A surface that mixes exposed isoleucines with acidic side chains poses a chemical problem: a binder must cover the hydrophobic groups without stranding the neighboring charges away from water or a polar partner. The site considered here, on an ASCH domain-containing protein from Enterococcus, presented such a mixture across several strands and their flanking loops.

Target sequence: MEQQHPTIHTLKIETEFFKAVKERRKTFEIRKNDRNFQVGDILILEEYMNGMYLDDECEAEVIYITDYAQREGYVVLGIELH

Starting nanobody (VHH) sequence: QVQLQESGGGLVQAGDSLRLSCTTSGSTFSRLVMGWFRQAPGEEREFGASIFASGFTNYADSVKGRFTISRDNAKNTVYLQMNSLKAEDTAVYYCAALSPRGGSYPNDYNYWGQGTQVTVSS

This is the structural model for those sequences.
């Protein structure tokens, strides 16, 4: 049986949070789960500010998911930066 | 927009090696996720290999250990080195790219080449 490659999600991330993720200080993302995120999925986080992409990004793997204590439809994604 | 052109297909014998190339134009190559897919007659297109901008690679189980994906950002080119070819590797091989830029994308690759035929004879 052939395996599909991991699902890839492209997401905007504001500059402040982008920096924290890149510095490995922020190891999670809180997102509306309109993408049906799964453990093993890859996030491409695209730096975004003032309505513009800044042409920088990083890749992170979703390693944990929980909706505990979240508003309906939101999840906390534990991420590990590539 | 990204445009992709495959090359390097052909007729070879089982056990031979072959290297496919795929050149890109338009978008910034170094930021693309690149992939190789293949489709045999009467079959659905199937994943072969992918390489992320970071250099992280994935392979389908059927080709792992025999195929190697690589990229050369200076030449805007992705390669598929295919070793120990088997008759079941006969297919049209498609280069594909996922560009992260431009807002919400589907989870699938957004750009595709026209394909190059690889035929492996016994």

All structures and binding outcomes were computed, and none was checked by experiment. Numbering is sequential along each chain and follows no antibody scheme. Residues belong to the nanobody unless marked as the target's.

In the starting model, F52 in CDR2 lay against target I8, I42 and E59, while A53 and S54 hydrogen bonded to that glutamate. P100 in CDR3 rested on target I44 and E46. Salt bridges joined R31 to target E57 and R101 to target D55, and F37, F47 and Y109 gathered around target H5.

## Design 1: Position 100

Substituting P to V at position 100 made predicted binding much weaker. The proline had covered target I44 and E46, but the valine variant could not be placed reliably on the target. Both side chains are small and nonpolar, which suggests that proline's ring shape or its restraint of the CDR3 backbone mattered.

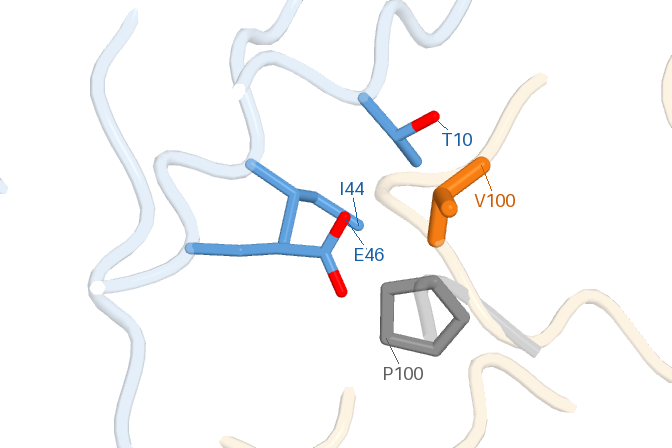
P to V at position 100, overlaid on the earlier pose near target T10, I44 and E46, with the old side chain gray, the new one orange and target residues blue. Throughout, dashed lines are the polar contacts of just the one model drawn; the discussion ignores those that don't recur across predictions.

## Design 2: Position 54

With S to Y at position 54, predicted affinity was far lower. The serine had hydrogen bonded to target E59 through both backbone and side chain, and no dependable binding mode emerged for the variant. Tyrosine also has a hydroxyl, but probably carried it too far out to reproduce that compact arrangement.

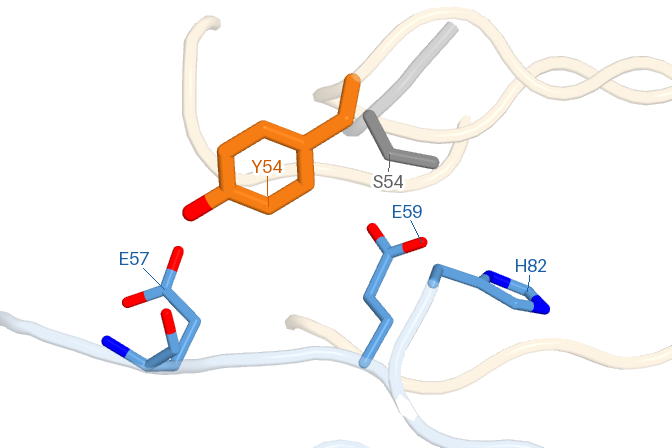
S to Y at position 54, overlaid on the earlier pose near target E57, E59 and H82.

## Design 3: Positions 31 and 103

Combining R to K at position 31 with G to P at position 103 left predicted binding essentially unchanged. In CDR1, lysine kept arginine's salt bridge to target E57 and added both a salt bridge to target D55 and a hydrogen bond to its backbone. G103 had grazed target T10, whereas proline met target K12. The nanobody shifted, and N107 paired its backbone with that of target I8. These new contacts brought no net benefit, so the starting design remained the running best.

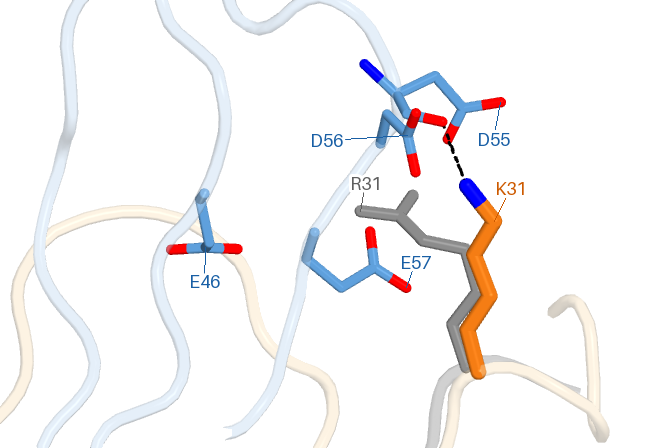
R to K at position 31, with target E46, D55, D56 and E57.

## Design 4: Positions 54, 56 and 100

Together, S to E at position 54, F to Y at position 56 and P to K at position 100 were predicted to destabilize the complex severely. The original residues had contacted target E59, H82 and the I44/E46 pair, respectively; the variant's placement was uncertain. Glutamate may have repelled target E59, and losing the proline had already been costly alone.

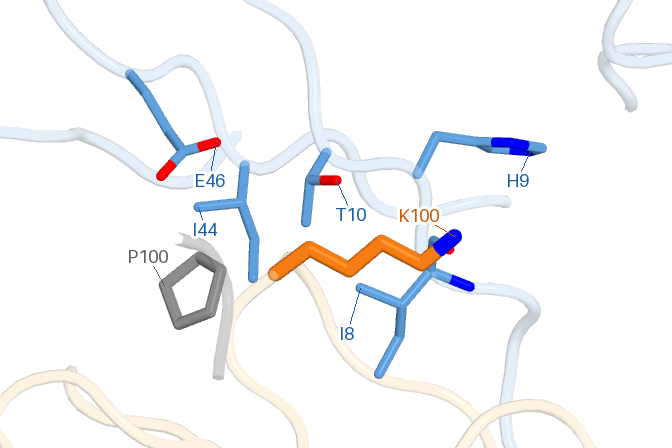
P to K at position 100, overlaid on the earlier pose near target T10, I44 and E46.

## Design 5: Positions 102, 105 and 109

Predicted binding was reduced by G to N at position 102, Y to H at position 105 and Y to P at position 109. Of these CDR3 residues, only Y109 had made a steady contact, against target H5. The variant had no well-defined binding mode. Proline removed an aromatic ring and may have distorted the loop's base, although its effect was not isolated.

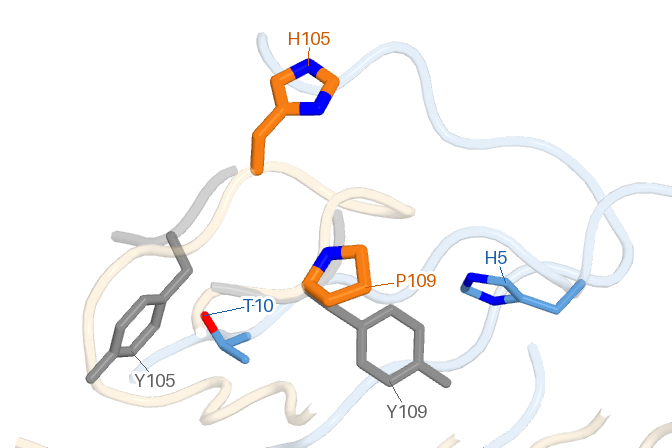
Y to H at position 105 and Y to P at position 109, overlaid on the earlier pose near target H5 and T10.

## Design 6: Positions 52 and 54

Pairing F to Y at position 52 with S to M at position 54 gave much weaker predicted binding. The new contacts could not be established. Tyrosine added a polar group to a ring that had sat on target I8 and I42, and methionine lacked serine's hydroxyl for target E59. Either could have been responsible.

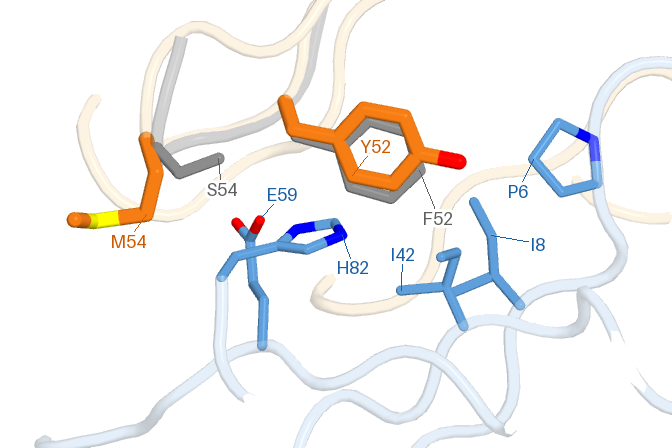
F to Y at position 52 and S to M at position 54, overlaid on the earlier pose near target I8, I42 and E59.

## Design 7: Positions 31, 105 and 107

Predicted affinity was far lower after R to L at position 31, Y to F at position 105 and N to V at position 107. R31 had paired with target E57, N107 had touched target I8, and Y105 had no consistent partner. Leucine cannot form a salt bridge, which is a plausible cause, but the modelled complex was too uncertain to confirm it.

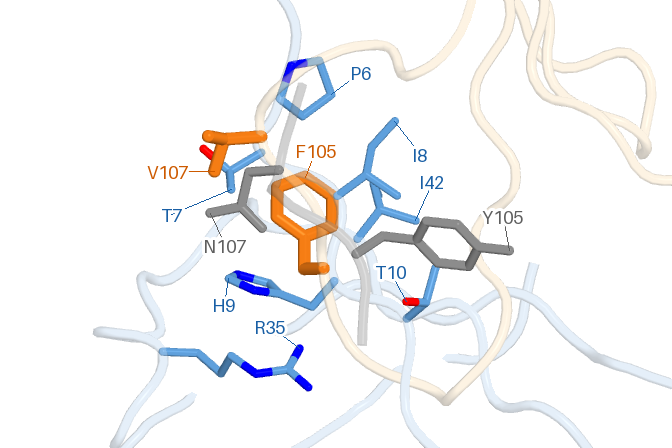
Y to F at position 105 and N to V at position 107, overlaid on the earlier pose near target I8, H9, T10 and R35.

## Design 8: Positions 102 and 106

The substitutions G to D at position 102 and P to T at position 106 improved predicted binding. Neither position had made a steady contact, and afterward T106 only brushed target I8. Elsewhere, R101 gained a salt bridge to target E46, while A53 and S54 lost their backbone hydrogen bonds to target E59. This exchange did not clearly explain the gain. The design became the running best.

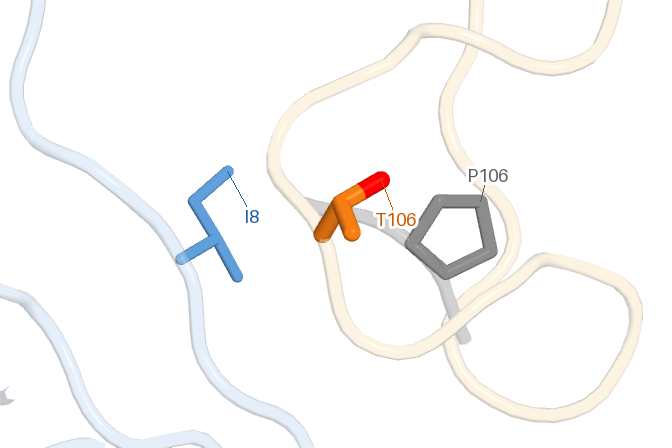
P to T at position 106, with target I8.

## Design 9: Position 56

On its own, F to Y at position 56 made no appreciable difference to predicted affinity. Either ring lay against target I42 and H82, so the added hydroxyl seemed to be tolerated without contributing. The substitution was not kept.

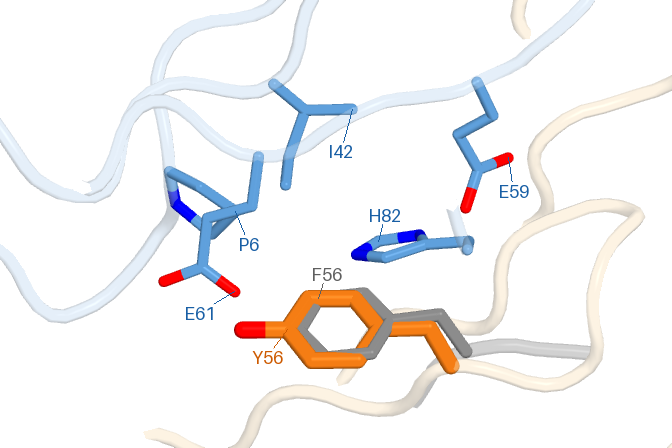
F to Y at position 56, with target I42, E59, E61 and H82.

## Design 10: Position 107

Predicted binding was about the same with N to S at position 107. Asparagine had skimmed target Q3 and the stretch from target H5 to I8, while serine hydrogen bonded to the backbone of target I8. Such a bond may do little more than replace one to water. The running best retained asparagine.

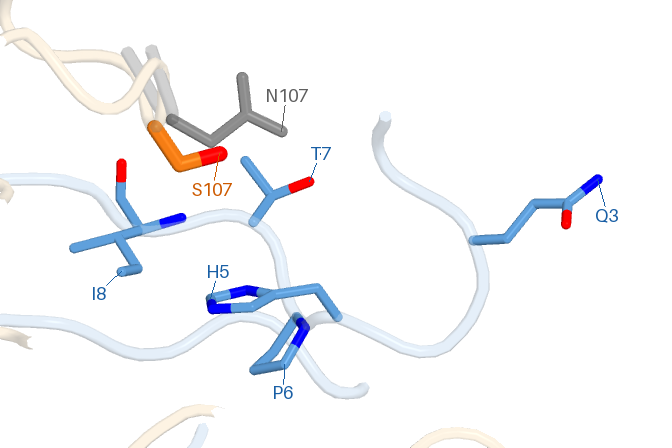
N to S at position 107, with target Q3, H5, P6, T7 and I8.

## Design 11: Position 53

Changing A to M at position 53 was predicted to stabilize the complex. Alanine had scarcely reached target E59, but the longer, flexible methionine settled on target I44, probably burying more hydrophobic surface. S54 also regained its backbone hydrogen bond to target E59, although R101 lost its salt bridge to target E46. The methionine was carried forward.

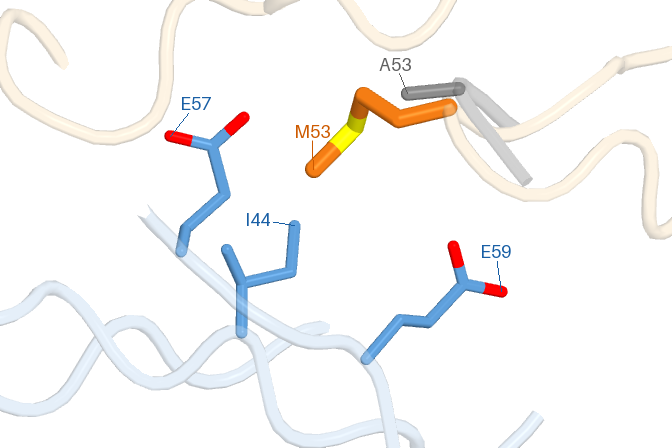
A to M at position 53, with target I44, E57 and E59.

## Design 12: Positions 52, 98 and 109

With F to Y at position 52, L to W at position 98 and Y to Q at position 109, predicted binding was greatly reduced. No reliable arrangement was found. As in design 6, a hydroxyl was added to the ring covering target I8 and I42. Tryptophan may also have crowded target I8, which leucine had only grazed, and glutamine removed an aromatic partner of target H5.

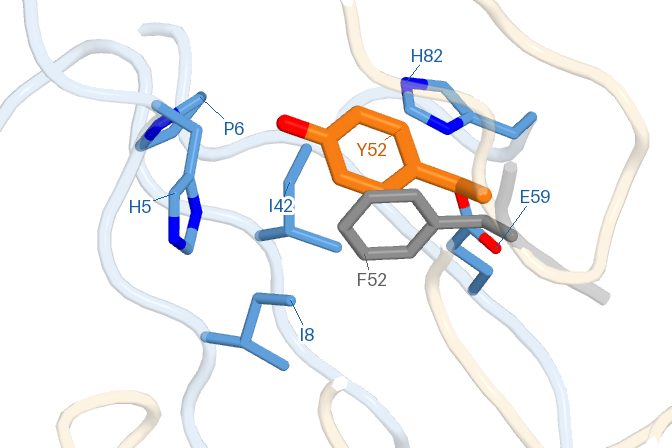
F to Y at position 52, with target P6, I8, I42 and E59.

## Design 13: Positions 52, 56 and 58

A design carrying F to W at position 52, F to Y at position 56 and N to T at position 58 had much lower predicted affinity. Its position on the target was unresolved. Since Y56 had been neutral alone, suspicion fell on fitting a larger ring over target I8 and I42, or on altering the contact between N58 and target P6.

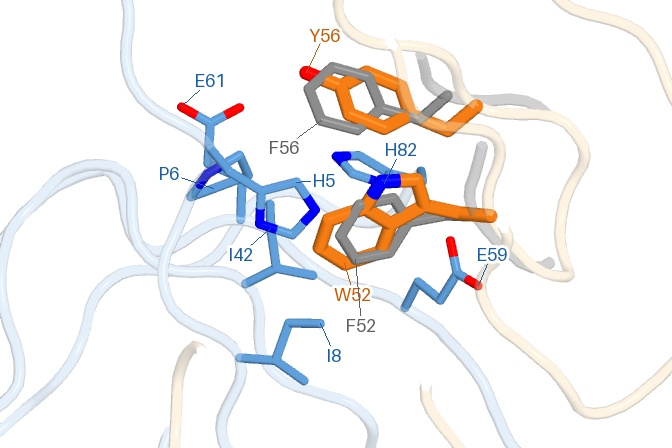
F to W at position 52 and F to Y at position 56, with target I8, I42, E59 and H82.

## Design 14: Positions 56, 58 and 105

Combining F to Y at position 56, N to V at position 58 and Y to S at position 105 made predicted binding stronger. Y56 stayed against target I42 and H82, and valine gave target P6 a nonpolar neighbor. Y105 had leaned on target R35, whereas serine hydrogen bonded to target H9 and R35. The smaller residue may have let CDR3 approach the strand, since S104 gained a backbone pairing with target T10. The individual contributions were not separated, and all three substitutions entered the running best.

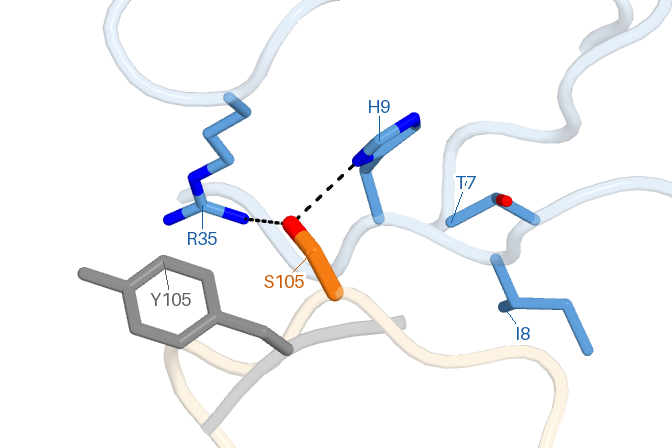
Y to S at position 105, with target T7, I8, H9 and R35.

## Design 15: Positions 31, 59 and 109

Introducing R to K at position 31, Y to P at position 59 and Y to D at position 109 sharply reduced predicted binding. The variant yielded no trustworthy contacts. Lysine had preserved the salt bridge to target E57 in design 3, making the other changes likelier causes. Aspartate replaced a tyrosine that both touched and hydrogen bonded to target H5. Y59 had no steady target contact, but proline there may have disrupted the nanobody's own strand.

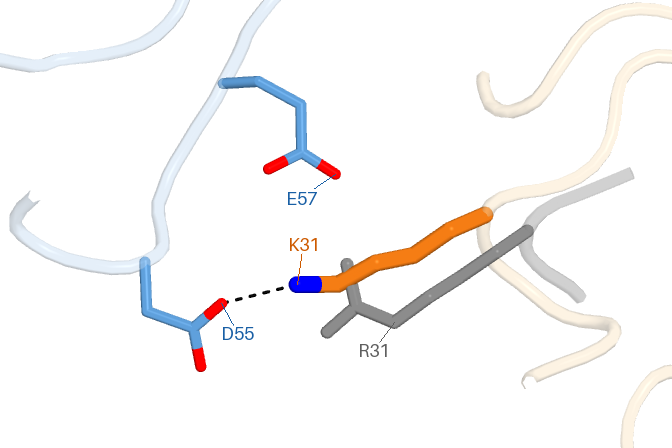
R to K at position 31, with target D55 and E57.

## Design 16: Positions 31, 33 and 102

After R to K at position 31, V to I at position 33 and D to E at position 102, predicted affinity was higher. Lysine bridged target D55 and E57, where arginine had paired only with the latter, and isoleucine maintained valine's contact with target I8. D102 had sat near the like charge of target E46; the longer glutamate avoided that approach and hydrogen bonded to target Y53 while still resting against it. Better charge matching plausibly helped, and the three substitutions were kept together.

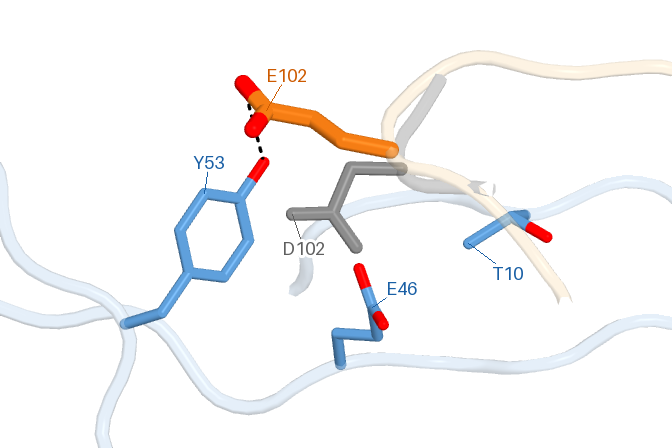
D to E at position 102, with target T10, E46 and Y53.

## Design 17: Position 107

Substituting N to V at position 107 left predicted binding effectively unchanged. Asparagine had touched target H5 and hydrogen bonded to its backbone. Valine lay against target T7 instead, and F47 gained a contact with target Q4. The gains and losses apparently balanced, and the running best stood.

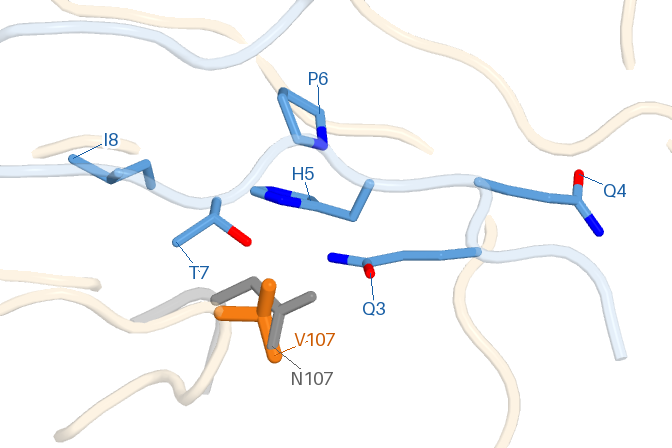
N to V at position 107, with target Q4, H5, P6 and T7.

## Design 18: Positions 53 and 107

Together, M to D at position 53 and N to H at position 107 were predicted to destabilize the complex greatly. Histidine preserved the hydrogen bond to the backbone of target H5. Aspartate, the likelier cause, gave up methionine's contact with target I44 and put a negative charge beside target E57. Backbone hydrogen bonds from S54 to target E59 and from G103 to target T10 also disappeared.

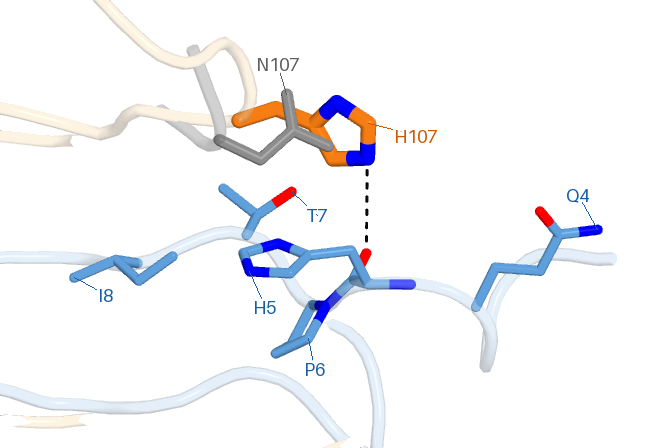
N to H at position 107, with target Q4, H5, P6 and T7.

## Design 19: Positions 50 and 54

With S to G at position 50 and S to F at position 54, predicted binding was weaker. Glycine lost serine's hydrogen bond to target H5. Phenylalanine spread over target E57, C58 and E59 but gave up the hydrogen bonds to the last of these. P100 also left target I44, and N107 lost its bond to the backbone of target H5. Added bulk was apparently a poor exchange for these interactions.

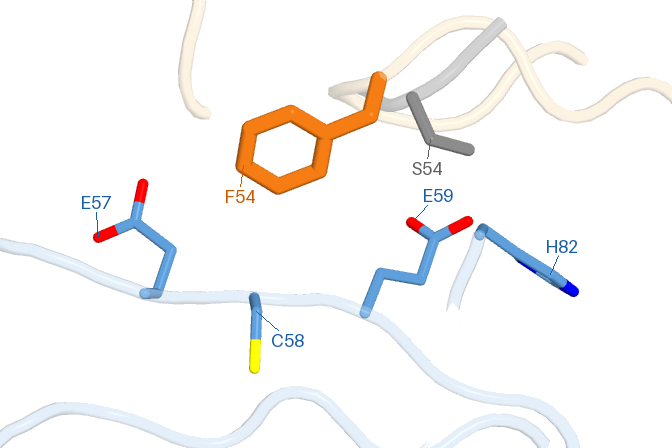
S to F at position 54, with target E57, C58, E59 and H82.

## What this target wants from a binder

Design 16 was the best overall, with much stronger predicted binding than the start and a confidently modelled interface. It differed from the start by K31, I33, M53, Y56, V58, E102, S105 and T106.

Final sequence: QVQLQESGGGLVQAGDSLRLSCTTSGSTFSKLIMGWFRQAPGEEREFGASIFMSGYTVYADSVKGRFTISRDNAKNTVYLQMNSLKAEDTAVYYCAALSPREGSSTNDYNYWGQGTQVTVSS

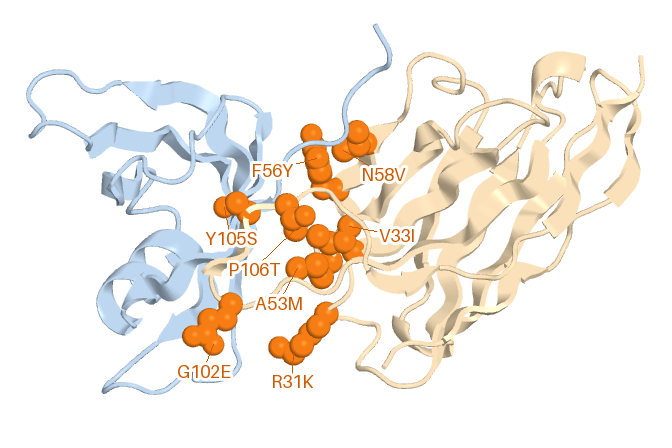
The final complex, with the target pale blue, the nanobody pale orange and the side chains that differ from the start as orange spheres.

The predictions favored nonpolar cover for the target's isoleucines: F52 and I33 on target I8, F52 and an aromatic residue at position 56 on target I42, and M53 and P100 on target I44. Around that patch they favored a positive charge at position 31 for target D55 and E57, a compact serine at position 54 for target E59, and F47, S50 and Y109 around target H5.

In the favored CDR3 arrangement, the backbones of G103, S104 and T106 paired with the strand bearing target I8 and T10. A small polar residue at position 105 reached target H9 and R35, and E102 reached target Y53. Position 107 was permissive, accepting serine or valine.

The predictions argued against replacing P100, enlarging S54 or placing an acid at position 53. Altering F52 or Y109 and removing the charge at position 31 also accompanied weaker predicted binding, although these changes, like the acid at position 53, were seen only in combination with others.